Design review of a minibinder against a Flavobacteriaceae response regulator

The target was a response regulator from Flavobacteriaceae, possibly a single domain of it.

Target sequence: MTDKILVIDDDPIIRKLTQRLLKIAEFSDESQVFTNGFDALVYLKQEHHSDVRFVIFLDINMPKMNGWEFLEQLEKENFDYNMSIFLITSSVDQNDHFRAKVNTAVRDIITKPFTLKKLKSLKSII

Starting binder sequence: MSKKEKRLLKALEEAVDSGDEEYVKLLIETLLEGVEDGYLSEKSKEYIKDAYEQMKKEVEEEENQ

Predicted complex (target, then binder):
């Protein structure tokens, strides 16, 4: 089983911070970064194998394809046996939190930027 | 100042208040790089430096008390 960590966020500061936090939290020494959902979907299609688990940190508020549209496309592609998806939001909007809780593909929804403590706590629910 | 900048600076303030020195140092480094690269305004640099000095003073005071 190989874990592949994806960080999907159009904000360069958040991408860099998240990668650094993942390394310090000993989550992963390597992560793949994407500025949009479309490029991330291409990567998932290419790298999807029975022995791969994807751990995805997904920004909700992205241009072109937002995080909700990305999740819809994943469901249509029907290829995910081992995905752990964490939604990242800039707000505490109750509607987004409720929507995340009812989506069976989503493990948690988190306000960005991540804290180190929060990221360490997520390791138990991958 | 943008909403993004305000959110990041608020997160830094909260981190300093929490006393998580490792996290504060990581935030400061990353945010200063953001200023250098033009993603954050030069005004943010002053707030970031103030947070660094506040963290340093709190560490020194703990060692003395």
């Amino acid at each position: 089983m190989t874990d592949k960590i994806l960080v999907i966020d159009d904000d360069p500061i958040i991408r860099k911070l998240t990668q650094r936090l993942l390394k310090i939290a000993e989550f992963s020494d390597e992560s793949q970064v994407f500025t949009n959902g479309f490029d991330a979907l291409v990567y998932l299609k290419q790298e999807h194998h029975s022995d791969v688990r994807f751990v995805i940190f997904l920004d909700i508020n992205m241009p072109k394809m937002n995080g909700w549209e990305f999740l819809e496309q994943l469901e249509k592609e029907n290829f995910d046996y081992n995905m752990s998806i964490f939604l990242i939001t800039s707000s505490v909007d109750q509607n987004d939190h409720f929507r995340a809780k009812v989506n069976t593909a989503v493990r948690d929804i988190i306000t960005k930027p991540f804290t180190l403590k929060k990221l360490k706590s997520l390791k138990s629910i991958i | 100042m943008s909403k993004k900048e305000k959110r990041l600076l608020k997160a830094l303030e909260e981190a300093v208040d929490s006393g998580d020195e490792e996290y504060v140092k990581l935030l400061i480094e990353t945010l200063l790089e953001g200023v250098e690269d033009g993603y954050l305004s030069e005004k943010s640099k002053e707030y970031i430096k103030d947070a660094y000095e506040q963290m340093k003073k709190e560490v020194e005071e703990e060692e003395n008390q």

All structures and binding changes described here came from a model's predictions for each variant, and none was measured.

For L8F, in the binder's first helix, predicted binding to the target was higher. The leucine had rested against target I13 and P113, and the phenylalanine kept both while also reaching I14. The larger ring probably filled this hydrophobic patch more completely. Nearby, binder K4 gained a salt bridge with target D11, which may have added to the benefit. L8F became the incumbent.

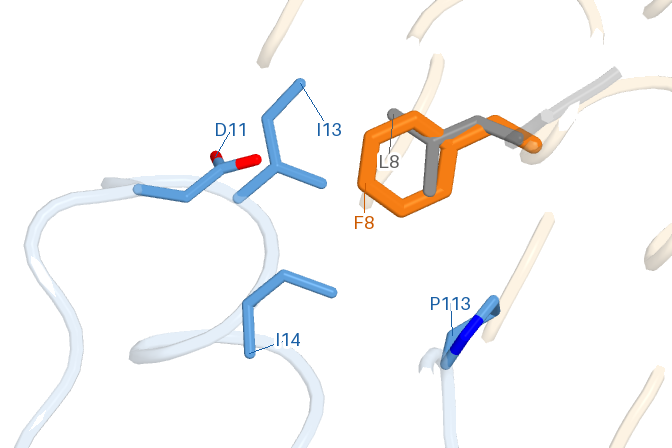
L8F with target D11, I13, I14 and P113, showing the old side chain in gray, the new one in orange and target residues in blue. These views use one predicted model apiece and draw its polar contacts as dashes; the text follows the consensus of the predictions, so the two can differ.

The modelled affinity of the A11M variant, set against the incumbent, came out behind. This first-helix position touched target P113 as either alanine or methionine, so the longer side chain found no new partner and may have crowded a close fit. Binder Y39 picked up a hydrogen bond and packing with target D11, evidently without making up the difference. The alanine stayed.

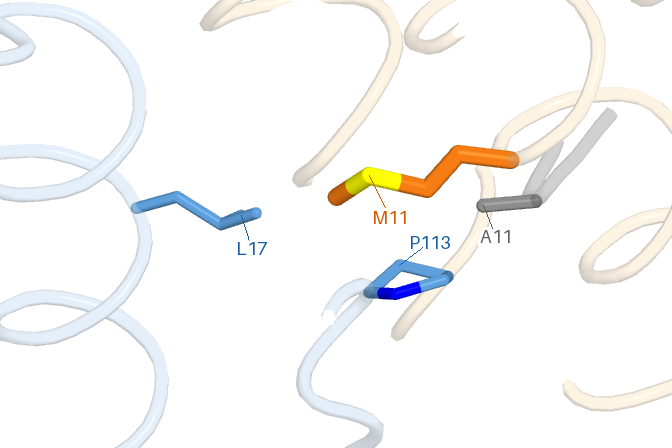
A11M with target L17 and P113.

In the second helix, E22Q+Y23A was predicted to be a strongly affinity-reducing change. Binder E22 had lain against target I24 and L116, while Y23 had nestled among target L21, F114, T115 and L116 and hydrogen-bonded to the F114 backbone. The variant could not be placed reliably on the target and was dropped. Loss of the tyrosine ring and hydroxyl seemed the likelier cause, though the changes were not separated.

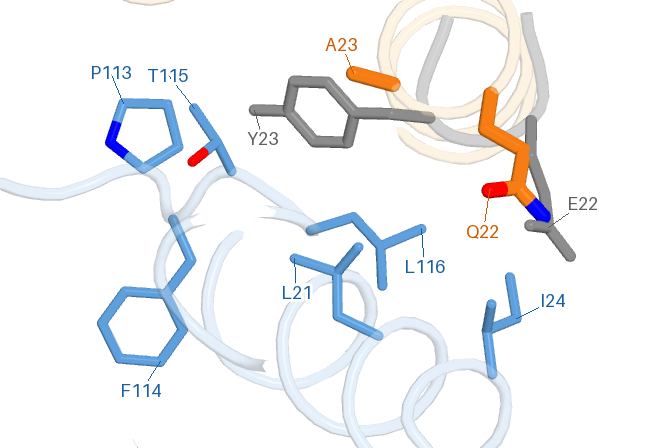
E22Q+Y23A with target L21, I24, P113, F114, T115 and L116.

Against the target, the K4R+Y39H form was predicted to perform better than the incumbent. In the first helix, arginine kept the lysine's salt bridge to target D11, though not its packing there. In the loop after the second helix, histidine sat against target P12 and I13 as tyrosine had. Arginine can pair especially well with a carboxylate, but this comparison alone could not assign the gain. Both changes were carried forward with L8F.

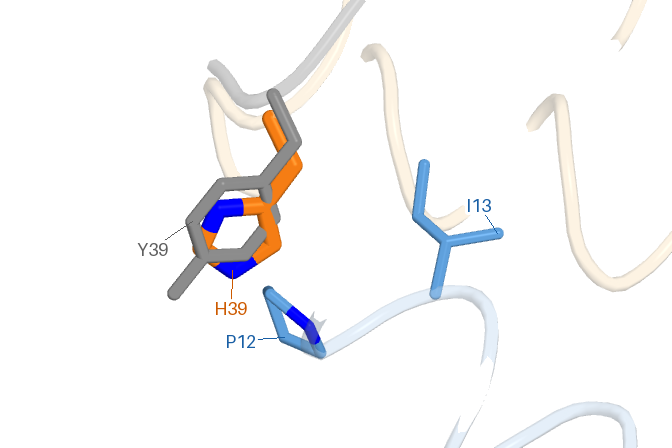
Y39H with target P12 and I13.

For E13K, in the binder's first helix, computed binding was steady. Neither the glutamate nor the lysine made lasting contact with the target, which probably explained why a full charge reversal mattered so little. The change was not kept.

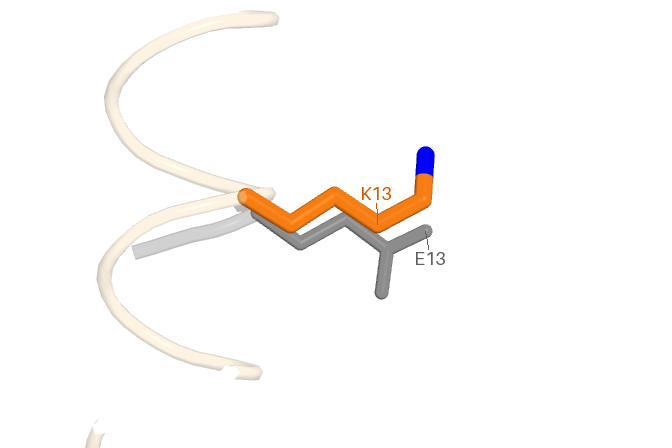
Binder change E13K, with no target residue near enough to draw.

The predicted affinity of the E46K variant came out about even with the incumbent's. This third-helix position stayed off the interface with either charge. Binder R7 gained a hydrogen bond to the backbone of target S90, but no clear benefit came with it, and the incumbent stood.

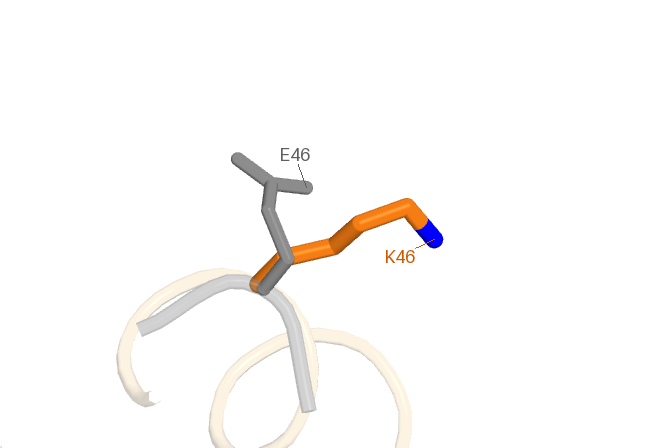
Binder change E46K, with no target residue in drawing range.

The second-helix combination E22F+L26T+G34L sharply reduced predicted affinity and was discarded. In the incumbent, E22 touched target I24, L26 lay across target L17, R20, L21 and I24, and G34 just grazed target I13. The model found no dependable arrangement for the new complex, so its contacts could not be read. Added bulk at binder position 22 or 34 might have obstructed the helix's approach, but no single change could be blamed.

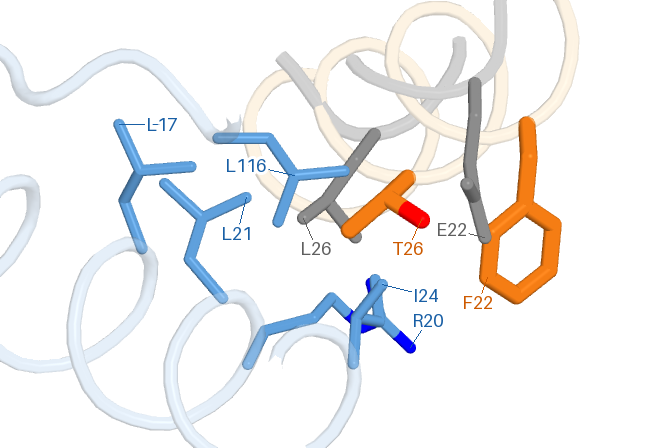
L26T and E22F with target L17, R20, L21, I24 and L116.

The R4E+H39E form performed far worse than the incumbent in the prediction. Binder R4's salt bridge to target D11 gave way to a close approach of negative charges, a plausible source of repulsion. Binder E39 still touched target P12 and I13, although a carboxylate is a poor match for such nonpolar residues. Farther off, binder E22 lost target I24 and Y23 lost target L116. New contacts from binder R7 to the target S90 backbone and from F8 to target D11 did not rescue the variant, and neither change was kept.

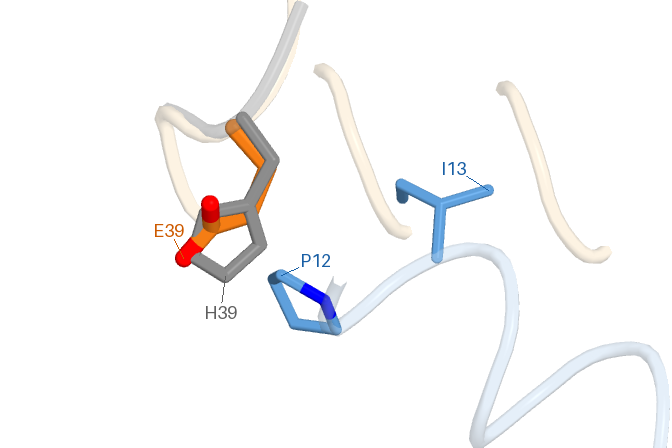
H39E with target P12 and I13.

For A11I+E29R, expected binding was lower, and the incumbent remained. Isoleucine at binder position 11 touched only target P113, so extra bulk again reached nothing new. In the second helix, E29 had merely brushed target R20, and its replacement put a positive charge beside that arginine. Crowding, repulsion or both could have accounted for the loss.

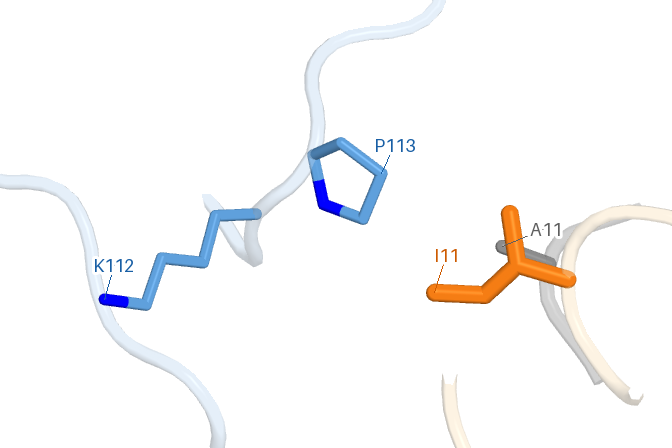
A11I with target K112 and P113.

Set against the incumbent, the F8V+D37A variant came out far behind in modelled affinity. Valine held none of the contacts that binder F8 had made with target I13, I14 and P113, and alanine removed the salt bridge from second-helix D37 to target K16. Binder E22 and Y23 also lost their packing on target I24 and L116, respectively. Giving up a hydrophobic anchor and a charge pair together seemed to loosen the wider interface, and the variant was set aside.

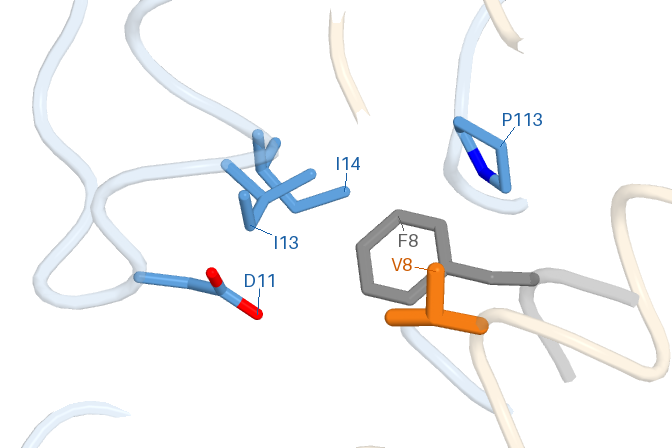
F8V with target D11, I13, I14 and P113.

A11E+E29D was an affinity-reducing change in the model and was not adopted. Glutamate at binder position 11 lay against target T115, whereas alanine had rested on P113. Binder D29 only skimmed target R20, much as E29 had, and binder L26 lost contact with target L17. The shifts suggested that a long, charged side chain fitted poorly at position 11, although E29D may have contributed.

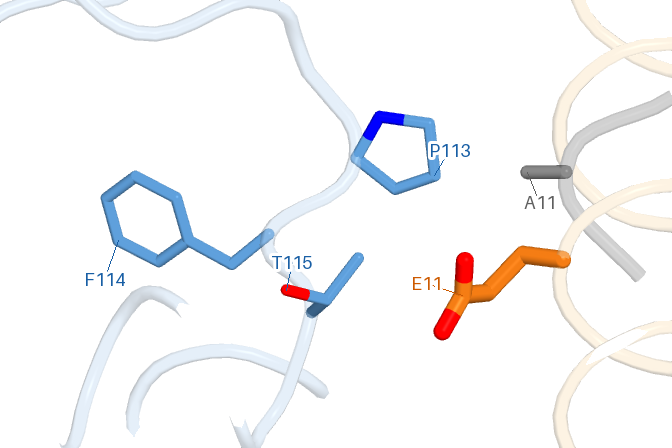
A11E with target P113, F114 and T115.

Against the target, the Y23H form was predicted to perform worse than the incumbent. Histidine still met target T115 and L116, but it lost the packing on L21 and F114 and the hydrogen bond to the F114 backbone. As a lone change, it showed that the tyrosine itself mattered to the prediction, probably because its larger ring and projecting hydroxyl spanned a distance that histidine could not. Y23 was retained.

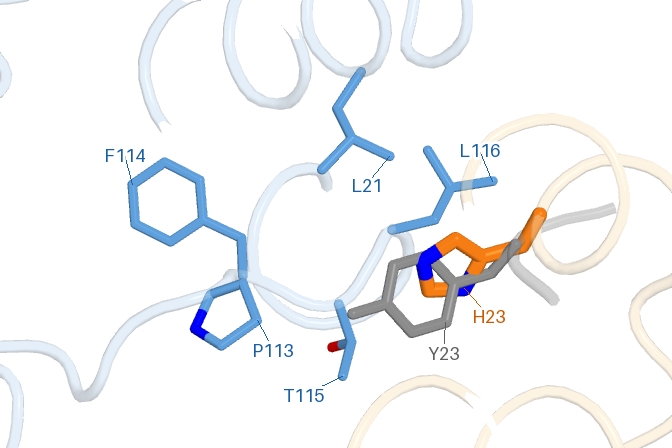
Y23H with target L21, P113, F114, T115 and L116.

For H39Y, which restored the binder's original loop residue, predicted binding held steady. Both rings lay against target P12 and I13. Because the two were interchangeable with binder R4 present, the earlier gain from K4R+Y39H most likely came from the arginine. The incumbent kept H39.

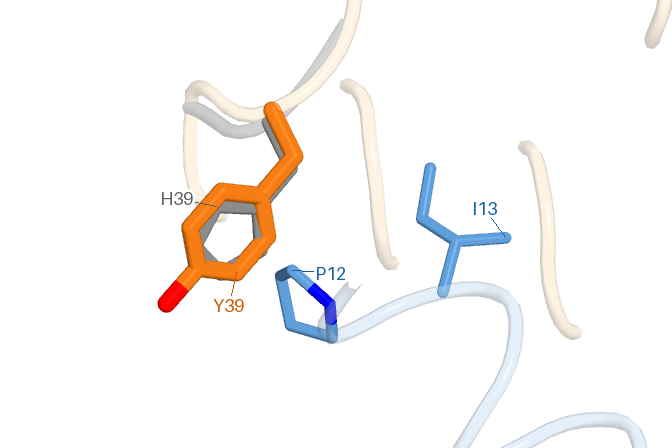
H39Y with target P12 and I13.

The computed affinity of the R4G variant fell behind the incumbent's. Glycine gave up the salt bridge to target D11 and made no lasting contact in its place. This supported the value of a positive charge at binder position 4, though glycine could also have weakened the first helix. R4 stayed.

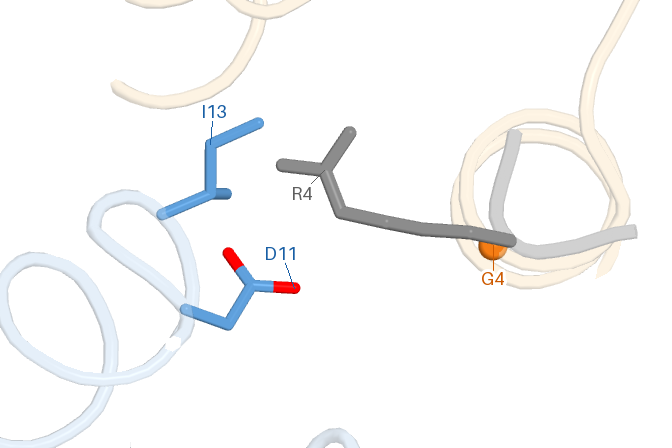
R4G with target D11 and I13.

In the binder's second helix, E21H+V24S+L26T was predicted to be an affinity-enhancing change. Binder positions 21 and 24 had no persistent contact with the target before or after. Threonine at position 26 kept the leucine's packing on target R20, L21 and I24 but no longer reached L17. These contacts did not explain the gain. The result did suggest that L26T alone had not caused the large loss with E22F+L26T+G34L. All three new changes entered the incumbent.

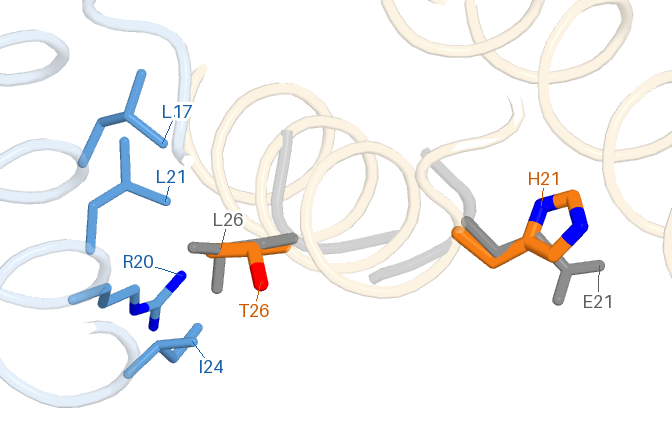
Binder changes L26T and E21H with target L17, R20, L21 and I24.

The T30W+G34V+H39L form performed far worse than the incumbent in the model. Binder T30, in the second helix, had sat against target K16 and L17 and hydrogen-bonded to R20. Binder G34 had lightly touched target I13, and H39 had covered target P12 and I13. No trustworthy bound structure emerged, and the variant was rejected. Tryptophan and valine may have been too large for this closely apposed helix face, but their effects could not be separated from each other or from H39L.

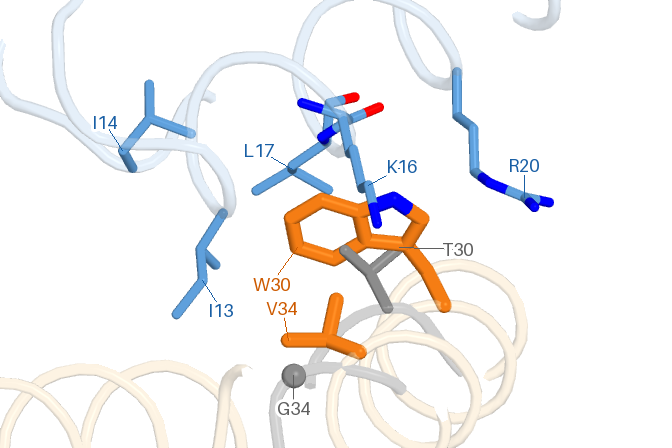
T30W and G34V with target I13, I14, K16, L17 and R20.

For F8Y+T30V+L40F, predicted binding was lower. Binder Y8 kept the ring's contacts with target I13, I14 and P113 and added a hydrogen bond to D11. Binder V30 packed against target I13, K16, L17 and R20 but lacked the hydroxyl that had bonded to R20. In the binder's loop, F40 touched target I13 as leucine had, while H39 lost that contact. The missing threonine hydrogen bond, the cost of burying the tyrosine hydroxyl or crowding in the loop might have outweighed the added contacts. None of the changes was kept.

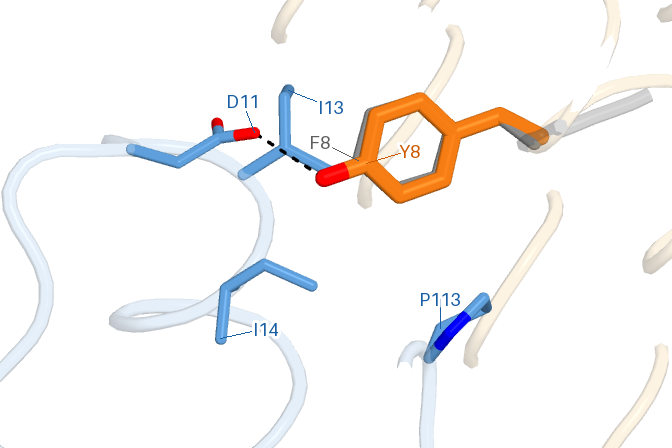
F8Y with target D11, I13, I14 and P113.

The best design overall was K4R+L8F+E21H+V24S+L26T+Y39H. It was predicted to bind far better than the starting design, and its interface was modelled with confidence.

Final binder sequence: MSKREKRFLKALEEAVDSGDHEYSKTLIETLLEGVEDGHLSEKSKEYIKDAYEQMKKEVEEEENQ

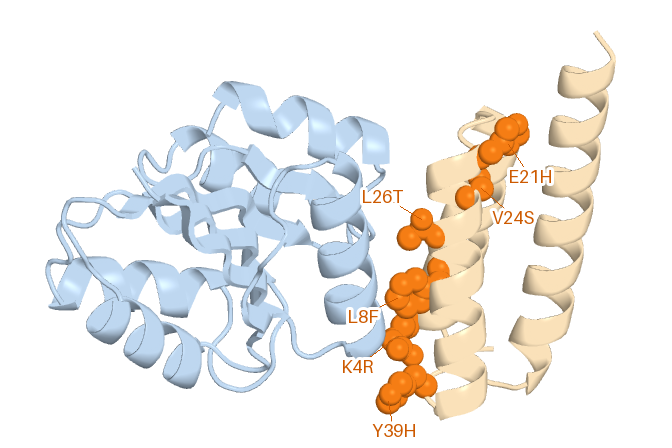
The whole final complex, with the target in pale blue, the binder in pale orange and side chains that differ from the start as orange spheres.

Taken together, the predictions favored a binder with two aromatic anchors. Phenylalanine at position 8 covered target I13, I14 and P113 and did better than leucine. Tyrosine at position 23 lay against target L21, F114, T115 and L116, bonded to the F114 backbone, and did better than histidine. Around them, binder L27 met target L17, T26 met target R20, L21 and I24, E22 met target I24 and L116, and R7 met target S90. In the binder's loop, either histidine or tyrosine served at position 39 over target P12 and I13, with L40 alongside.

The favored designs also matched the target's charges. Binder position 4 called for a positive side chain, apparently best an arginine, facing target D11. Target K16 and R20 were met by the binder's acidic E33, with D37 also pairing with K16 and the T30 hydroxyl bonding to R20, although none of these binder residues was changed on its own.

The predictions argued against shrinking either aromatic anchor, placing like charges beside target D11 or R20, and enlarging binder A11 where it faced target P113. Bulk at binder T30 or G34 also looked risky, though the evidence for that, as for the like charges, came only from combined changes. Charge reversals away from the interface, at binder positions 13 and 46, left predicted binding about where it was.